Biochemist: A phenylalanine stands out from a loop at this site, next to a hydrophobic stretch of strand. The target is the association domain of a bacterial protein annotated as calcium/calmodulin-dependent protein kinase II, and the binder is a three-helix minibinder of 73 residues.

The target sequence is MSKRPEEILEAWVSAINSGDVDGVLAMYDEGSVLIPTFSNKMINTPALLREYFEKLAARERLSVSLHRKKVIVQHIRGEVYSMSGLYCWQFDVDDELLSFEARFSYVVDMALPAPILHHHSSQIPRML

The starting binder is DLERERELAEYARRKQEFQRELAFLVFDEGSDERVRPLLEEYREFMAELNSRFSEEEFDRFMNKYLFGDDDFD

Predicted structure:
């Protein structure tokens, strides 16, 4: 297959930015684990995944901006890759547009129709 | 210079603290009664930050902090 793992990340960003919850969910393997940016819960079922992304998509002016030059792609084995980097979330809180920089990692298996096996996202650590 | 950078780091830390608490209150079923006063504190904080540093200066610092000093030649 000619599809590169970076294309999964770009499709994910596009689906988030268009509010396409079904499109986002379609990228996650049924057994996937998400450690989400905006919740203390580990998300390890399709129902929990839908609940989280629906809450996120309900935010006014939701967007995510990828820092493309900082994406690091690692070939793990076979069709499995990891992708690490930064993106910036934005959405409204009571009419104020806030920004949330976050560090991410994805593990994807490009042989699967829903390639995301693991997604960890956390806000930037505290300045020392 | 070093003192100014330390001040920027402190404002960046305070900004992150506001943003984390606001997201927690909104996302993990926080109370509207707590969101509004915290957001007003955040607005006052941002006014203070903007009075001390330009947006460009703060953004340059945040990019450096996020990506590190890329001086690996």
């Amino acid at each position: 297959m000619s599809k590169r793992p970076e294309e999964i990340l770009e499709a994910w960003v596009s689906a988030i930015n268009s509010g396409d919850v079904d499109g986002v969910l379609a990228m996650y393997d049924e057994g996937s684990v998400l450690i989400p940016t905006f919740s203390n819960k580990m998300i390890n079922t399709p129902a929990l995944l839908r609940e989280y992304f629906e809450k996120l998509a309900a935010r006014e002016r939701l967007s995510v901006s990828l820092h493309r030059k900082k994406v690091i792609v690692q070939h793990i084995r076979g069709e499995v890759y990891s992708m690490s980097g930064l993106y910036c979330w934005q959405f409204d809180v009571d009419d104020e547009l806030l920004s949330f920089e976050a560090r991410f990692s994805y593990v994807v298996d490009m042989a699967l129709p829903a390639p995301i096996l693991h997604h960890h996202s956390s806000q930037i650590p505290r300045m020392l | 210079d070093l003192e100014r950078e330390r001040e920027l780091a402190e404002y960046a830390r305070r900004k992150q603290e506001f943003q984390r608490e606001l997201a927690f209150l909104v996302f993990d079923e926080g109370s509207d009664e707590r969101v509004r006063p915290l957001l007003e504190e955040y607005r006052e904080f941002m006014a203070e930050l903007n009075s001390r540093f330009s947006e460009e200066e703060f953004d340059r610092f945040m990019n450096k902090y996020l990506f590190g000093d890329d001086d690996f030649d």

Structural biologist: Every structure and outcome here is computed, with no laboratory measurement behind it. Each variant is compared with the parent sequence, meaning the best design so far.

Biochemist: Take R13Q, Q19R and F61A. The binder's R13 lies against the target's R126 and M127, Q19 touches F100 and hydrogen-bonds to the S99 backbone, and F61 touches M127. Do these substitutions disrupt association?

Structural biologist: Yes, predicted association is weaker. R19 keeps the S99 bond, but Q13 only grazes the target, A61 loses contact, and the binder's Q16 loses its backbone bonds. The shorter side chains may loosen the hold on the target's tail.

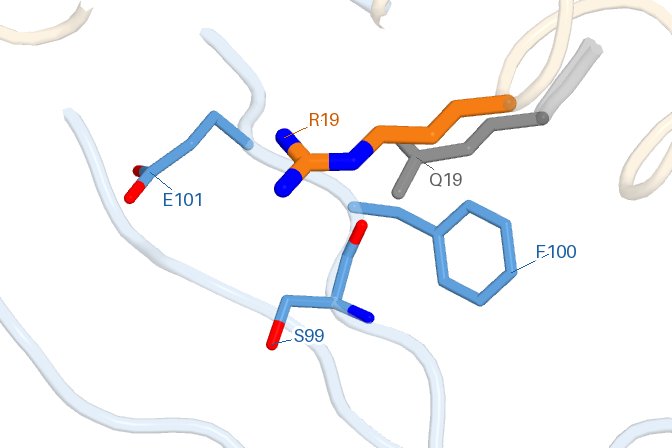
Q19R beside target S99, F100 and E101, with the old side chain gray, the new one orange and target residues blue. Only one of the repeated predictions is pictured each time, with dashes for its possible hydrogen bonds; a bond that most other predictions lack is treated as absent in the text.

Biochemist: Next are F27Y and R36E. Binder F27 nestles among target F38, Y52, K55, L56, R59 and F91, while R36 forms a salt bridge with D94. Would you keep this variant or drop it?

Structural biologist: Drop it; predicted binding suffers, and no reliable complex emerges. A hydroxyl may suit that largely hydrophobic pocket poorly, and glutamate could repel target D94.

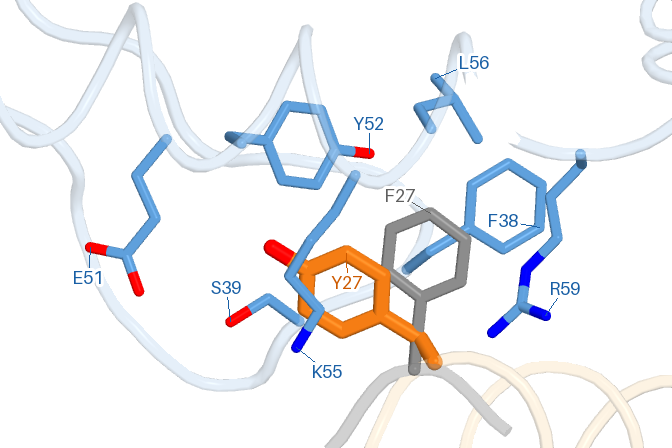
F27Y among target F38, Y52, K55, L56 and R59.

Biochemist: Consider R13K, A23T and R43N. Binder R13 meets the target's tail, A23 touches F38 and F100, and R43 pairs with E96 and bonds to the D94 backbone. Is my colleague right that this variant binds more poorly?

Structural biologist: Yes, according to the prediction, which leaves its placement uncertain. Asparagine cannot supply the salt bridge, and threonine brings a polar group to aromatic neighbors, but neither effect is isolated.

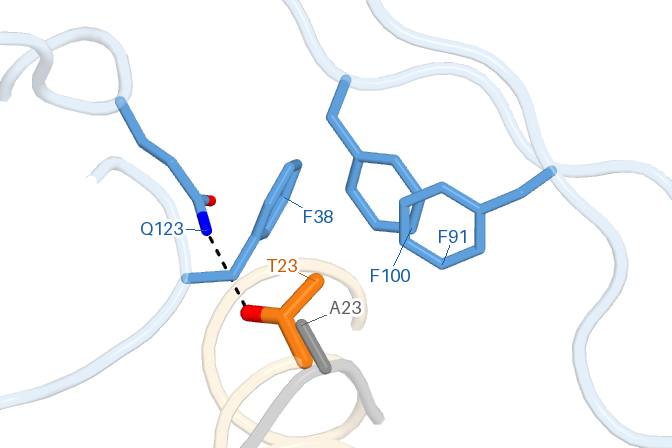
A23T near target F38, F91 and F100.

Biochemist: Binder M62 has no steady contact, and L66 touches target E101 and I124. Briefly, how do M62K and L66E change binding?

Structural biologist: They boost predicted binding, and this becomes the parent sequence. K62 brushes target M127, while E66 touches M127 and bonds to the L128 backbone. Binder Q16 also gains contacts with R126 and M127, so a rearranged grip on the tail may explain it.

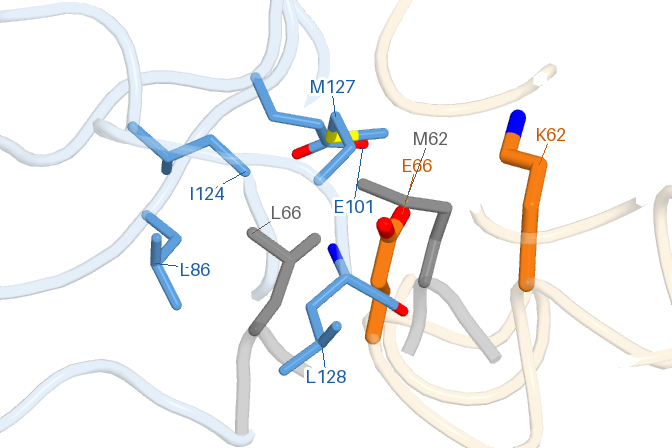
L66E and M62K with target E101, I124, M127 and L128.

Biochemist: Now F27S, L39R and Y42F. Binder F27 fills its pocket, L39 rests against target V93, D94 and E96, and Y42 touches L98. Does affinity go up or down?

Structural biologist: Far down in the prediction, with no dependable pose. Serine would leave the pocket largely empty, and arginine puts a charge beside target V93. Either could be costly.

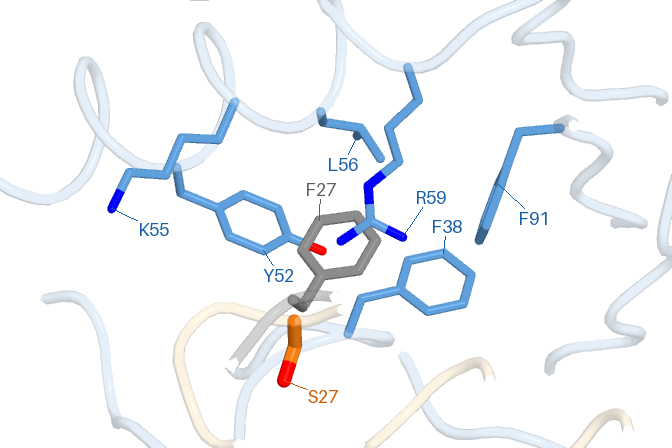
F27S among target F38, K55, L56, R59 and F91.

Biochemist: What about F27P with E66A? Binder F27 occupies that same pocket, and E66 contacts target M127 and L128. Is association disrupted?

Structural biologist: Yes, severely, in the model, which cannot settle on a complex. Proline removes the aromatic ring and probably distorts the first helix, while alanine cannot offer a side-chain hydrogen bond.

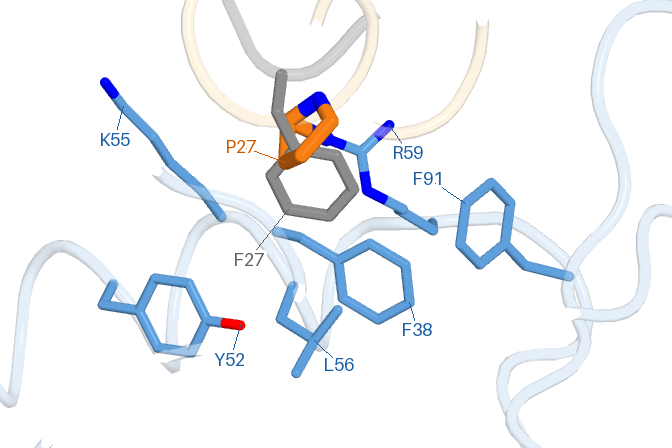
F27P with target F38, K55, L56, R59 and F91.

Biochemist: Then Y42F, L49F and E66L. Binder Y42 touches target L98, L49 has no steady contact, and E66 meets M127 and L128. Keep or drop?

Structural biologist: Keep it as the parent sequence; predicted binding improves. F42 still touches target L98, F49 stays off the interface, and the restored L66 returns to E101 and I124. Binder Q19 gains a bond to the S99 backbone. The phenylalanines might improve the binder's own packing, though the contacts don't establish that. Evidently glutamate at 66 is dispensable.

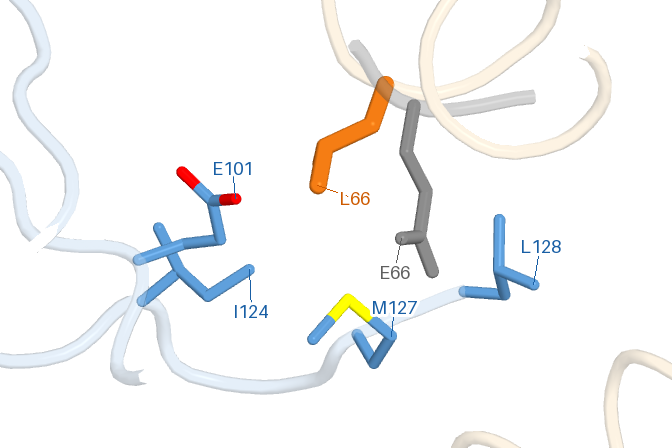
E66L with target E101, I124, M127 and L128.

Biochemist: Take Q16I, F42V and Y65M. Binder Q16 bonds to the backbone of target I124 and M127, F42 touches L98, and Y65 touches L128. My colleague expects poorer binding. Do you?

Structural biologist: Yes, predicted binding is much poorer. M65 touches target M127, but I16 and V42 lose steady contact. Isoleucine's side chain cannot hydrogen-bond, and valine is probably too short to reach L98.

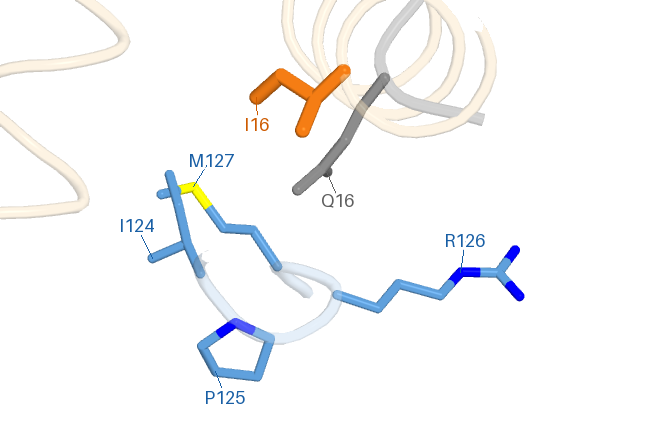
Q16I beside target I124, P125, R126 and M127.

Biochemist: Binder F24 grazes target N40, D28 grazes F38, S39 and N40, and F61 touches L128. What do F24D, D28N and F61H do?

Structural biologist: They strengthen predicted binding, giving a new parent sequence. D24 makes no steady contact and H61 only skims the tail, but N28 bonds to the backbone of target F38 and N40. An amide can donate hydrogen bonds where aspartate cannot, which is a plausible explanation, although all three changes come together.

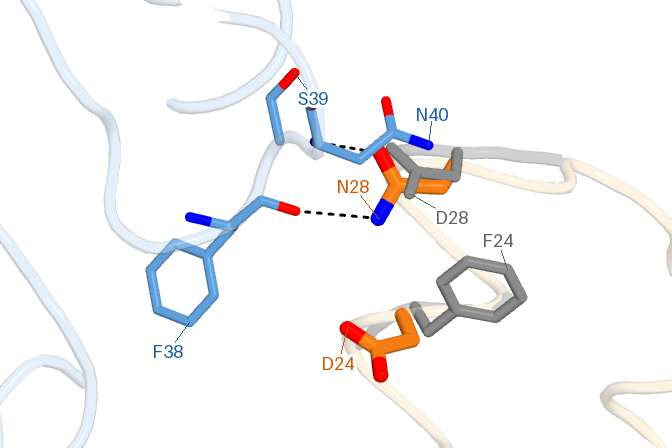
D28N and F24D beside target F38, S39 and N40.

Biochemist: Next, E17D, Q19E and Y65V. Binder E17 pairs with target R126, Q19 contacts L98, S99 and F100, and Y65 lies along I124 to M127, bonding to the backbone. Up or down for affinity?

Structural biologist: Neither, the prediction suggests, so the parent sequence stays. D17 keeps the salt bridge and E19 keeps the S99 bond. V65 hardly reaches the target, so the tyrosine's contacts appear expendable here, perhaps offset by a new bond from binder H61 to target L128.

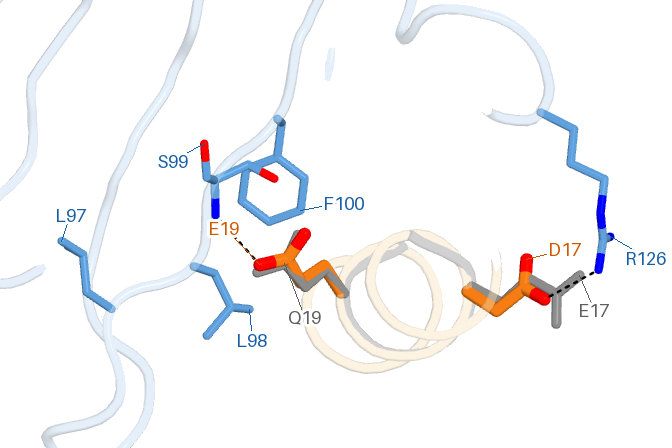
Q19E and E17D with target L98, S99, F100 and R126.

Biochemist: Consider R20L, Y65I and F67S. Binder R20 touches target Q123 and bonds to the I124 backbone, Y65 lines the tail, and F67 rests against H67, K70 and L86. Do they disrupt association?

Structural biologist: Yes, modelled association weakens. L20 touches target F100 and Q123 but lacks the backbone bond, I65 retains only M127, and S67 just brushes K70. Binder Q16 loses bonds too. With valine tolerated at 65, I suspect positions 20 and 67 more.

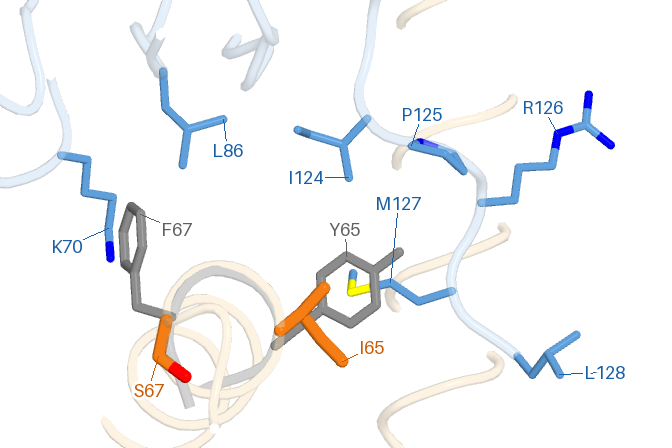
Y65I and F67S with target K70, L86, I124 and M127.

Biochemist: Now V26E, F42V and K62Y. Binder V26 touches target R59 and V93, F42 touches L98, and K62 forms a salt bridge with E101. Would you keep it?

Structural biologist: Drop it; predicted binding suffers badly, and its position on the target is unresolved. Glutamate could pair with target R59, but would also put charge against V93. Valine shortens the side chain at 42 again, and tyrosine cannot keep the salt bridge.

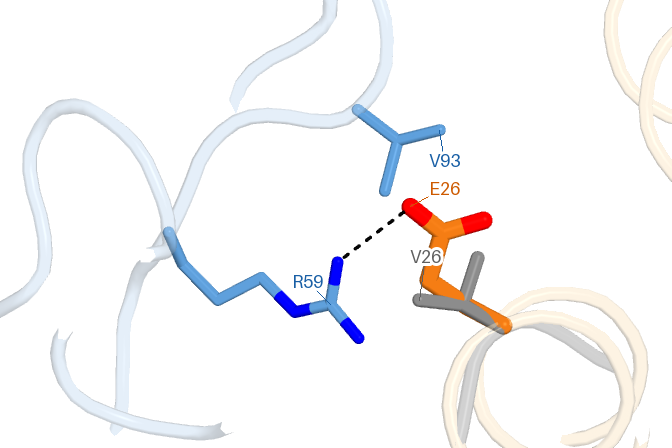
V26E beside target R59 and V93.

Biochemist: Take Q16M, A23L and Y65V. Binder Q16 bonds to the backbone of target I124, P125 and M127, A23 touches F38 and F100, and Y65 lines the tail. Is my colleague right to expect weaker binding?

Structural biologist: Yes, far weaker as modelled. M16 touches target F100 and M127 without hydrogen bonds, and V65 touches L128. L23 reaches more hydrophobic residues, yet binder N28 loses its bond to F38, which hints at crowding. Both nonpolar replacements of Q16 occur in strongly disfavored variants, suggesting its amide matters.

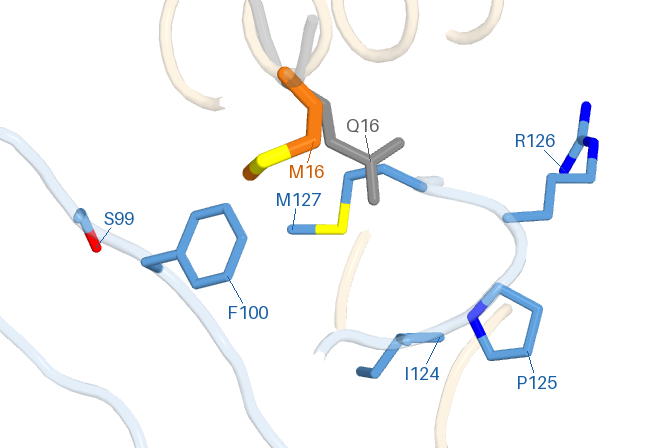
Q16M with target F100, I124, P125, R126 and M127.

Biochemist: Binder Q19 bonds to target S99, V26 touches R59 and V93, and F67 touches H67, K70 and L86. How do Q19T, V26I and F67I change binding?

Structural biologist: They erode predicted binding. I26 keeps the same partners, but T19 loses the S99 bond, and I67 loses target L86 despite gaining a backbone bond to K70. Shorter reach at 19 and 67 may be responsible.

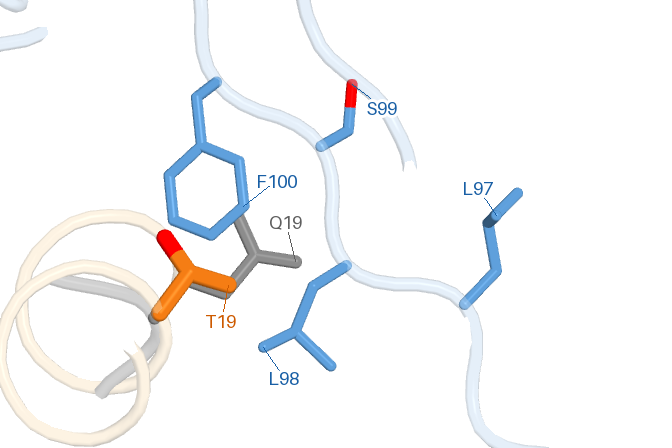
Q19T beside target L98, S99 and F100.

Biochemist: Next come A12P, Q19D and F67W. Binder A12 touches target M127, Q19 meets L98 to F100, and F67 sits against H67, K70 and L86. Which way does affinity move?

Structural biologist: Sharply down, by the prediction. D19 keeps its contacts, but P12 loses target M127 and W67 shifts to E101. Proline may disturb the helix just before binder Q16, which loses a bond, and tryptophan may be too large for the phenylalanine's place.

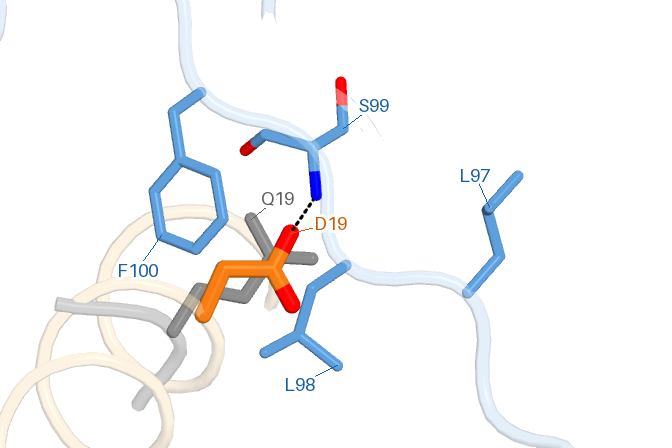
Q19D with target L98, S99 and F100.

Biochemist: Consider E17D, L22F and A23V. Binder E17 pairs with target R126, L22 touches L98, and A23 touches F38 and F100. Is association disrupted?

Structural biologist: Yes, computed association weakens. D17 and V23 keep their partners, and F22 adds target V93. However, binder V26 loses V93, and Q16 and F27 each lose a hydrogen bond. Added bulk may displace the helix.

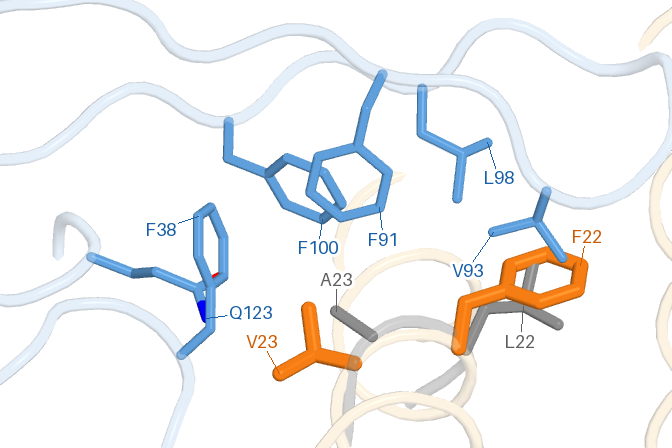
A23V and L22F with target F38, V93, L98 and F100.

Biochemist: And E17D with A23V alone, changing the same partners of target R126, F38 and F100? Keep or drop?

Structural biologist: Either way; predicted binding is about the same, and the parent sequence stays. D17 holds the salt bridge, and V23 adds target F91. That points to L22F as the cause of the previous loss, at least alongside these two substitutions.

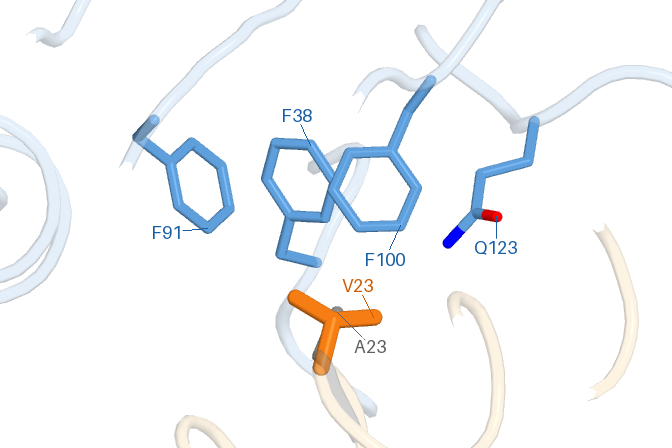
A23V among target F38, F91 and F100.

Biochemist: Take N28R, L39E and F67L. Binder N28 bonds to target F38 and N40, L39 lies against V93, D94 and E96, and F67 touches H67, K70 and L86. My colleague thinks this binds more poorly. Is that so?

Structural biologist: Yes, much more poorly in the prediction, with no trustworthy pose. Glutamate could be repelled by target D94 and E96, arginine may not fit the asparagine's place, and leucine removes an aromatic face. Their contributions cannot be separated.

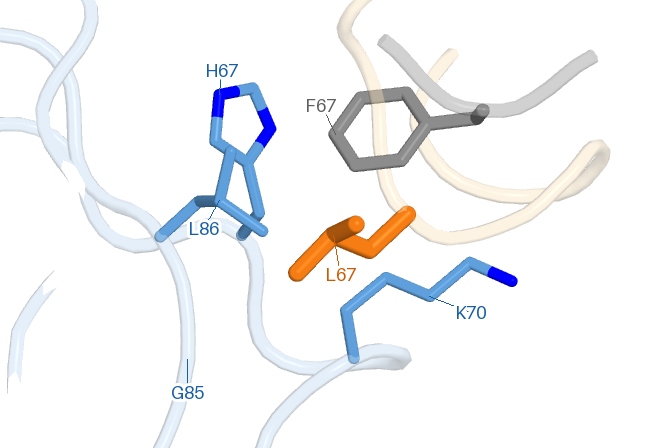
F67L, with the variant laid onto the earlier design's pose, near target H67, K70 and L86.

Biochemist: Which design is best overall?

Structural biologist: The one carrying F24D, D28N, Y42F, L49F, F61H and M62K. Its interface is confidently modelled, and its predicted binding is far better than the starting design's.

Its sequence is DLERERELAEYARRKQEFQRELADLVFNEGSDERVRPLLEEFREFMAEFNSRFSEEEFDRHKNKYLFGDDDFD

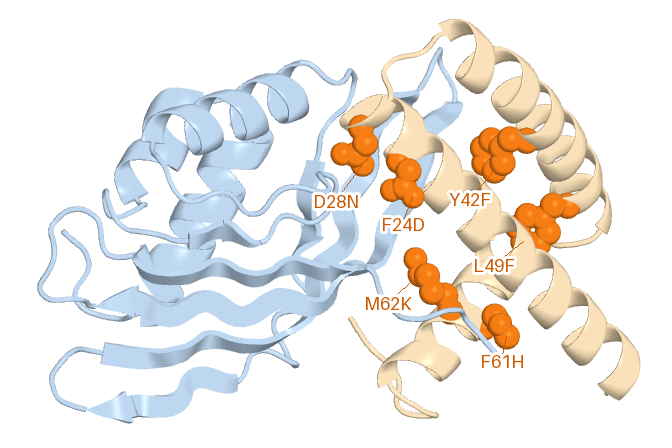
The final complex, with the target pale blue, the binder pale orange and side chains that differ from the start as orange spheres.

Biochemist: So what does this target want from a binder?

Structural biologist: The predictions favor a hydrophobic center bordered by hydrogen bonds to the target's backbone, though most evidence comes from combined substitutions. At the center, they favor binder F27 in the pocket by target F38 and F91, alanine or valine at 23, and modest nonpolar side chains at 22, 26 and 39. An aromatic at 42 reaches target L98, and phenylalanine at 67 suits the patch around target L86.

Around that, they favor binder Q16 and R20 bonding to the tail, N28 bonding to the F38 loop, and glutamine or glutamate at 19 reaching S99. Binder E17 or D17, R43 and K62 complement target R126, E96 and E101, respectively. Position 65 appears more forgiving. They disfavor prolines in the first helix, extra bulk at 22, charges at 26 or 39, nonpolar replacements at 16, and giving up the phenylalanine at 27 or 67.